Mutating an antibody Fv against a Bradyrhizobium helix-turn-helix transcriptional regulator

Target sequence: MDVRAIFGTNMRRYRLAAELSQEELAARMGVEQYYISGLEAGRRNPTLETVARVAKALGVKVGQLFEERARVKGPQVGSRRKST

Starting Fv: VH: DVQLQESGPSLVKPSQTLSLTCSVTGDSIRFPYWSWIRKFPGNRLEYMGYVNGGDDTYYNPSLKSRISITRDTSKNQYYLDLNSVTTEDTATYYCANAFMYYWGQGTLVTVSA VL: DIVLTQSPATLSVTPGNSVSLSCRASQSFSNQLHWYQQKSHESPRLLIKFASTRASGIPSRFSGSGSGTDFTLSINSVETEDFGMYFCQQDSTEPYTFGGGTKLEIK

The site spans target helices and their adjoining loops. VH lies against Tyr14, Ala17, Ala18 and Leu20 and the loop at Gly59 and Val60. VL meets Glu24 and Ala27, and both chains contact Arg28. Antibody residues carry a VH or VL prefix, numbered sequentially along each chain; all others belong to the target.

Nothing here was measured: structures and binding effects alike are computed predictions. Each design mutates the best one so far, the incumbent, and is compared with it.

1. What does VH Y33T do? It reduces predicted binding. In CDR-H1, VH Tyr33 rests on Gly59, where the lack of a side chain lets a ring approach the backbone. Threonine is probably too short to cover that surface, although the mutant cannot be placed reliably on the target. VH Tyr33 stays.

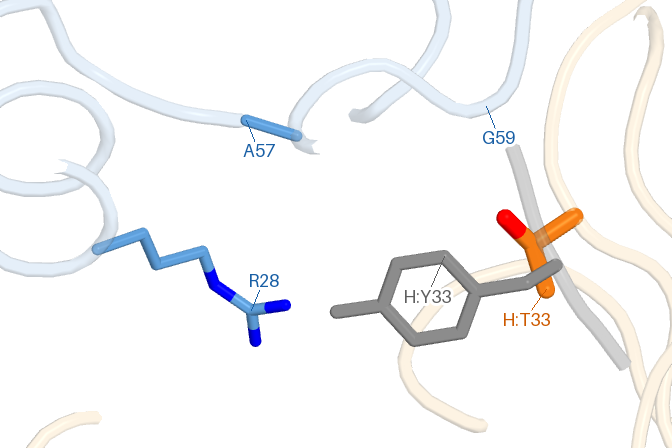
VH Y33T near Arg28, Ala57 and Gly59, with the old side chain gray, the new one orange and target residues blue. The close-ups each come from a single predicted structure, whose polar contacts are dashed; a bond that most other predictions lack is treated as absent in the text.

2. How does VH F99Y fare together with VL F50L/D91S? Predicted binding is greatly reduced. All three original residues meet Arg28: VH Phe99 in CDR-H3 lies against it and Leu20, VL Phe50 in CDR-L2 covers it along with Glu24 and Ala27, and VL Asp91 in CDR-L3 forms a salt bridge to it. Removing a ring and a countercharge may leave the arginine poorly accommodated, but no dependable structure emerges to apportion blame. The mutations are dropped.

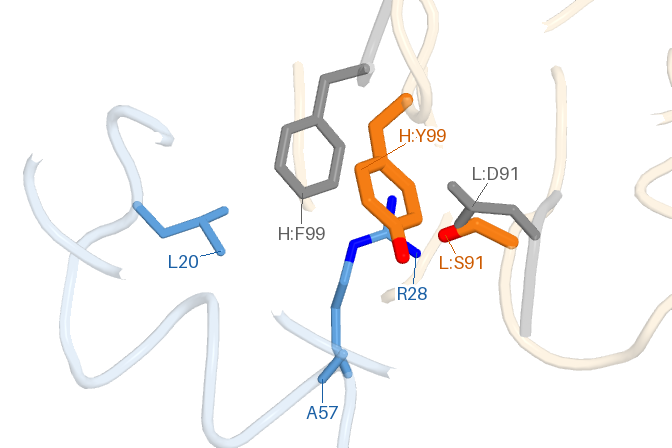
VH F99Y and VL D91S laid onto the incumbent's pose, beside Leu20, Arg28 and Ala57.

3. What follows from VH P32G/N52V with VL F50Y? This design sharply reduces predicted binding. In the incumbent, VH Pro32 touches Ala18, VH Asn52 in CDR-H2 touches Gly59, and VL Phe50 lies along the helix bearing Arg28. The mutations add backbone freedom, a branched side chain and a hydroxyl all at once. With the new binding geometry uncertain, their effects cannot be separated, and the incumbent stands.

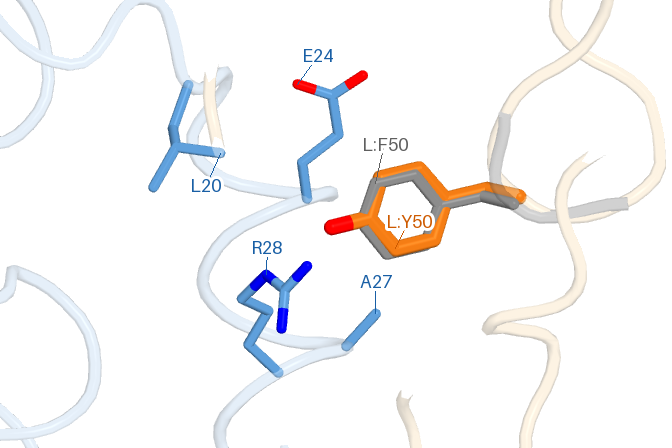
VL F50Y superimposed on the incumbent's pose, with Leu20, Glu24, Ala27 and Arg28.

4. What happens with VH F99M alone? Predicted binding is reduced by a large margin. Methionine is hydrophobic but flexible, and lacks the flat face that VH Phe99 presents to Leu20 and Arg28. Its own contacts are uncertain, yet this isolated mutation suggests that hydrophobicity alone is not enough here. VH Phe99 is retained.

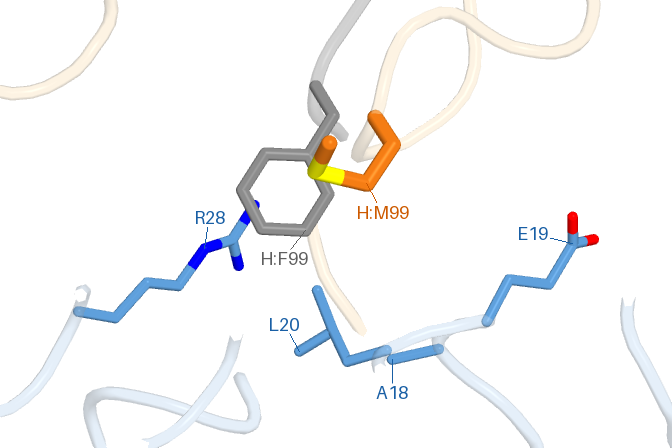
VH F99M among Ala18, Glu19, Leu20 and Arg28.

5. What is the effect of VH G54S? Predicted binding is reduced. VH Gly54 in CDR-H2 only grazes Gly59 and Lys61, and the mutant has no trustworthy pose, so contacts explain little. Glycine may permit a loop shape that serine disfavors. The incumbent remains.

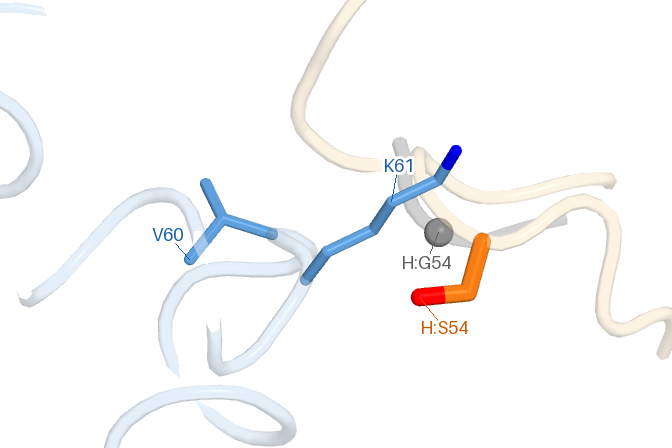
VH G54S next to Val60 and Lys61.

6. How does VH S28N/G53Y compare? It shows greatly reduced predicted binding. VH Ser28 in CDR-H1 has no lasting contact, whereas VH Gly53 forms a backbone-to-backbone hydrogen bond with Gly59. A bulky ring could obstruct that close approach. This is an inference, since the mutations come together and the resulting complex is uncertain. Neither is kept.

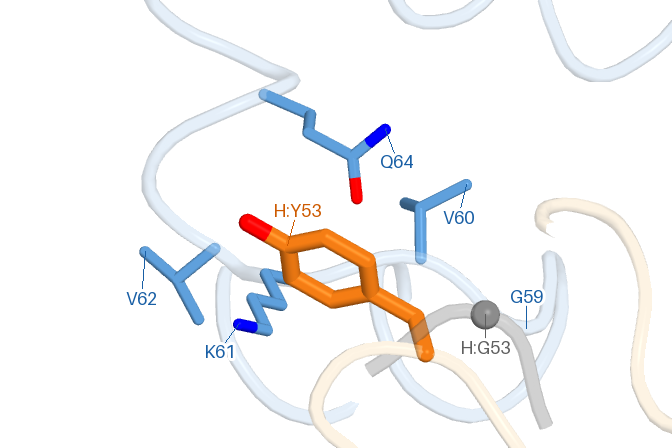
VH G53Y laid onto the incumbent's pose, near Gly59, Val60, Lys61 and Gln64.

7. What comes of VH R30L/Y33K? The pair reduces predicted binding. VH Arg30 does not consistently reach the target, while VH Tyr33 covers Gly59. The mutant cannot be positioned with confidence, but lysine, like threonine before it, removes the ring, which may be the common cause. The starting design is still the incumbent.

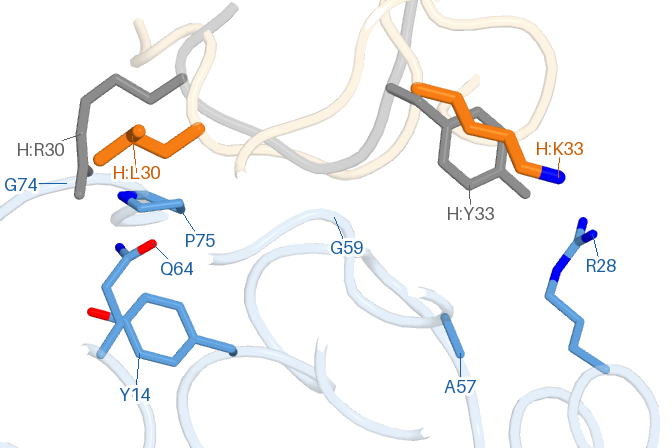
VH R30L/Y33K with Tyr14, Arg28, Ala57, Gly59 and Gln64.

8. What does VH P32Y/Y101K do? Predicted binding is greatly improved. Where VH Pro32 touches only Ala18, VH Tyr32 lies against Tyr14, Ala17 and Ala18 and makes a backbone hydrogen bond with the backbone of Gly59. In CDR-H3, VH Tyr101 has no steady partner, but VH Lys101 meets Glu19 in a salt bridge. The Fv also shifts: VH Phe31 trades Ala17 for Gln64, VL Lys49 hydrogen-bonds to the Glu19 backbone, and VH Arg71 comes near the similarly charged Lys61. Both charge pairing and the replacement of proline, which has no backbone NH, plausibly help, though neither mutation is tested alone. This design becomes the incumbent.

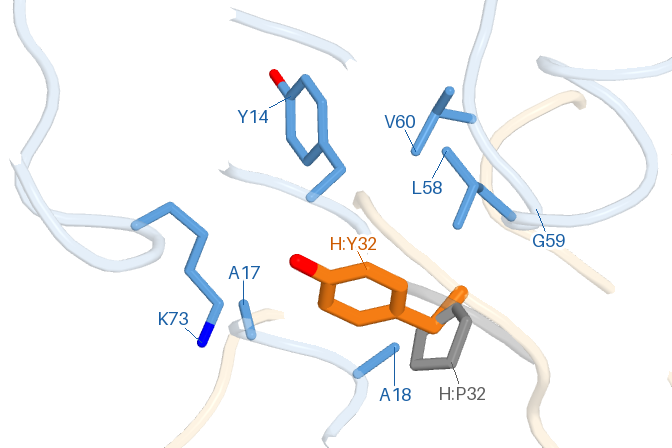
VH P32Y beside Tyr14, Ala17, Ala18 and Gly59.

9. How does VH N52T/G53V with VL K49R fare? There is a large reduction in predicted binding. VH Val53 touches Gly59, Val60 and Lys61 but loses the backbone hydrogen bond of VH Gly53, and VH Thr52 scarcely reaches Gly59. In the framework, VL Arg49 preserves the salt bridge to Glu24 but not the bond to the Glu19 backbone. The pose shifts and separates VH Arg71 from Lys61, yet this relief and the new packing apparently cannot make up for the lost hydrogen bonds. The incumbent holds.

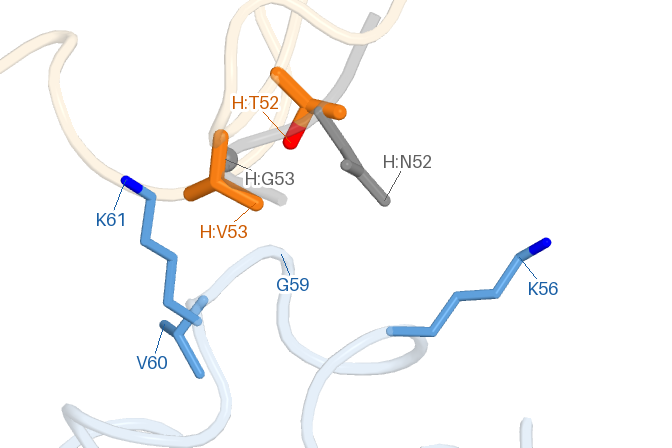
VH N52T/G53V facing Lys56, Gly59, Val60 and Lys61.

10. What is the result of VH Y32G? It improves predicted binding. VH Gly32 gives up the ring's contacts with Tyr14, Ala17 and Ala18 while keeping the backbone bond to Gly59. The pose moves again, and VH Phe31 leaves Val60 and Gln64. Lost contacts do not explain a gain; perhaps glycine lets the loop settle with less strain. The ring is evidently dispensable, and VH Gly32 is carried forward with VH Lys101.

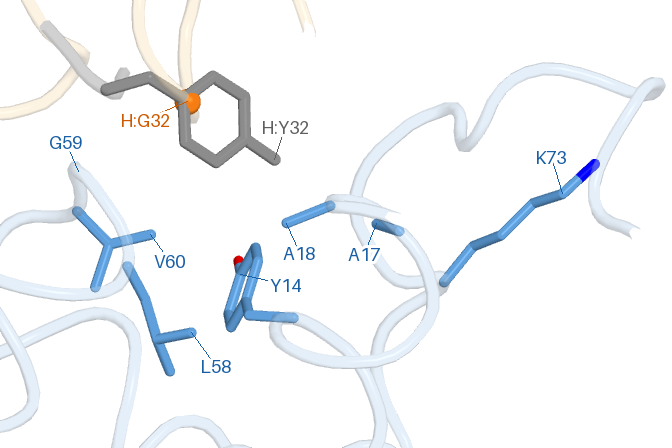
VH Y32G beside Tyr14, Ala17, Ala18 and Gly59.

11. What happens with VH F31I/K101Y? Predicted binding is reduced. VH Phe31 contacts Tyr14, Ala17, Pro75 and Val77, whereas VH Ile31 contacts Tyr14 and Val60. VH Tyr101 still lies against Glu19 and hydrogen-bonds to its backbone, but cannot supply lysine's salt bridge. Losing that charge pair is a plausible cause, although it is not isolated. Both mutations are discarded.

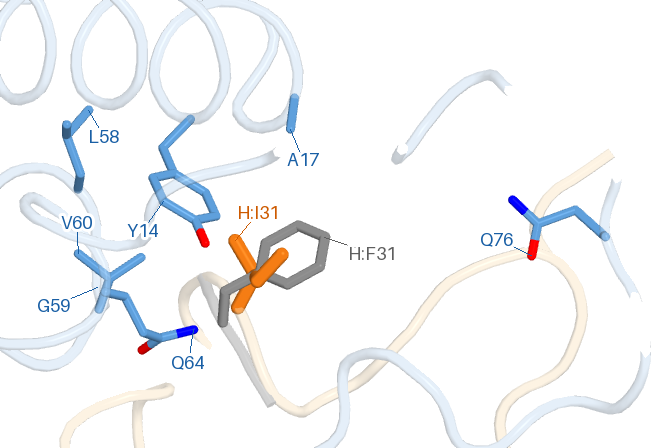
VH F31I near Tyr14, Ala17, Val60 and Gln64.

12. How does VH Y33W compare? This mutation reduces predicted binding. In the incumbent, VH Tyr33 both hydrogen-bonds to the Lys56 backbone and rests on Gly59. VH Trp33 keeps a bond to Lys56 but loses the Gly59 contact. Taken with threonine and lysine, this suggests that tyrosine's particular fit matters more than simply having a ring. VH Tyr33 stays.

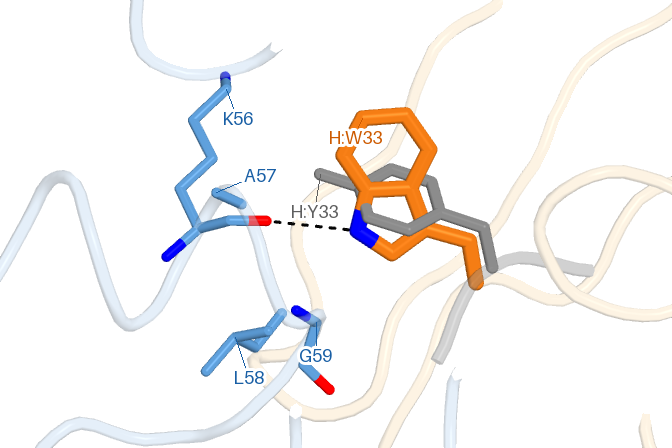
VH Y33W alongside Lys56, Ala57, Leu58 and Gly59.

13. What follows from VH F31R with VL F50Y? Predicted binding is essentially unchanged. VH Arg31 holds on to Tyr14 and Ala17 but not Pro75 or Val77. VL Tyr50 still covers Glu24 and Arg28, losing Ala27 and adding a hydrogen bond to Arg28. The mutations may each be neutral, or they may offset one another. The incumbent is kept.

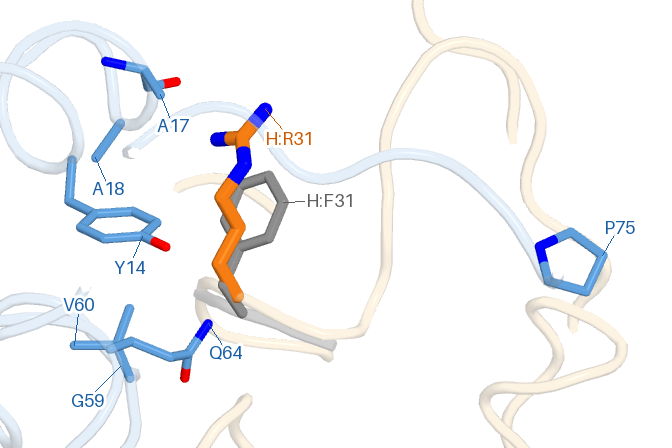
VH F31R near Tyr14, Ala17, Val60 and Pro75.

14. What does VH R30M/F99Y with VL D91Y do? It greatly reduces predicted binding. VH Met30, like the arginine it replaces, only brushes the target. VH Tyr99 retains Leu20 and Arg28, reaches Ala18, and hydrogen-bonds to Arg28 and the Ala57 backbone; VL Gln32 also gains a bond to Arg28. However, VL Tyr91 merely leans on Arg28, where VL Asp91 forms a salt bridge. Neutral hydrogen bonds may be a poor substitute for that charge. Design 2 also combines loss of the aspartate with VH F99Y, so either could be responsible. Nothing is carried forward.

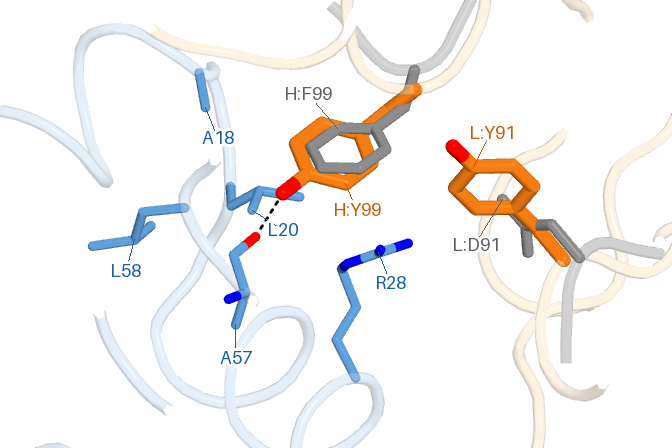
VH F99Y and VL D91Y with Ala18, Leu20, Arg28 and Ala57.

15. How does VH F31V/D56Q/A98G fare? Predicted binding is improved. VH Val31 keeps Tyr14 and exchanges Ala17, Pro75 and Val77 for Val60. In CDR-H2, VH Gln56 lies against Lys56, replacing the salt bridge of VH Asp56. Neither VH Ala98 nor VH Gly98 has a steady contact, so any effect there may act through CDR-H3 shape. The contacts do not readily explain the gain, especially as VH Ile31 has the same partners in design 11. All three mutations enter the incumbent together.

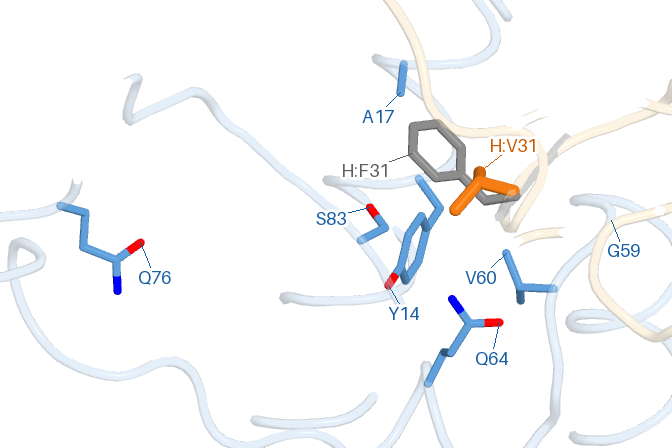
VH F31V near Tyr14, Ala17, Gly59 and Val60.

16. What comes of VH Y102F with VL F50Y/S56Y? The combination reduces predicted binding. VH Phe102 lacks the hydroxyl of VH Tyr102, and the hydrogen bond to Glu19 disappears. VL Tyr56 loses the faint contact of VL Ser56 with that same glutamate. VL Tyr50 keeps Leu20, Glu24 and Arg28, again trading Ala27 for a hydrogen bond to Arg28. Because design 13 tolerates VL F50Y, the losses at Glu19 seem the likelier cause. The incumbent stands.

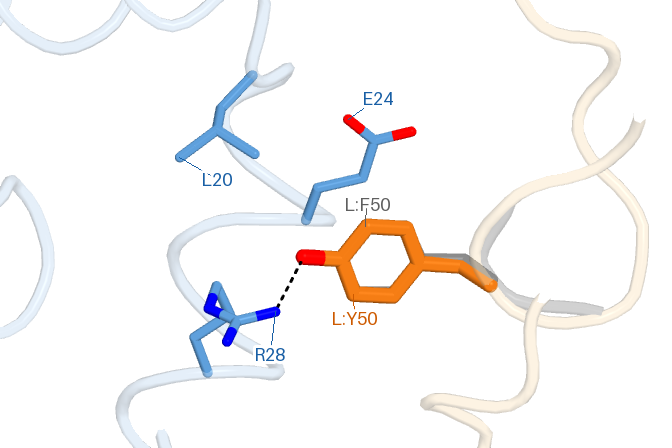
VL F50Y beside Leu20, Glu24 and Arg28, with the incumbent laid onto the new pose.

The best overall is design 15, which carries VH F31V/P32G/D56Q/A98G/Y101K relative to the start and leaves VL unaltered. Its predicted binding is greatly improved over the starting Fv, and its interface is modelled with confidence.

Final Fv: VH: DVQLQESGPSLVKPSQTLSLTCSVTGDSIRVGYWSWIRKFPGNRLEYMGYVNGGDQTYYNPSLKSRISITRDTSKNQYYLDLNSVTTEDTATYYCANGFMKYWGQGTLVTVSA VL: DIVLTQSPATLSVTPGNSVSLSCRASQSFSNQLHWYQQKSHESPRLLIKFASTRASGIPSRFSGSGSGTDFTLSINSVETEDFGMYFCQQDSTEPYTFGGGTKLEIK

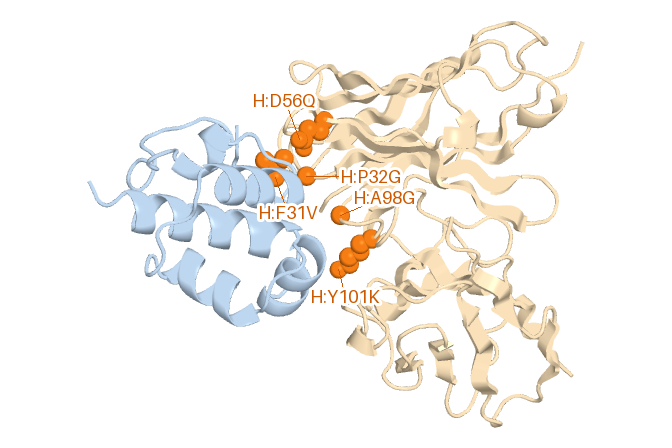
The final complex, with the target pale blue, the Fv pale orange and side chains that differ from the start as orange spheres.

The predictions favor a binder that approaches the Gly59 loop backbone to backbone. Glycines at VH 32 and VH 53 supply those hydrogen bonds, with VH Asn52 and VH Gly54 alongside, while VH Tyr33 covers Gly59 and bonds to the Lys56 backbone. VH 31 appears more permissive: every side chain tried there reaches Tyr14, and the best design uses valine.

Elsewhere, the predictions favor complementary charges supported by aromatic rings. Arg28 is met by VL Asp91, VH Phe99 and VL Phe50; Glu19 by VH Lys101 and the hydrogen bond of VH Tyr102; and Glu24 by VL Lys49. Single mutations argue against threonine or tryptophan at VH 33, serine at VH 54 and methionine at VH 99. Combined mutations argue, less directly, against adding bulk at VH 53 or removing the charged and polar partners of Arg28 and Glu19, even when the replacements bring new contacts.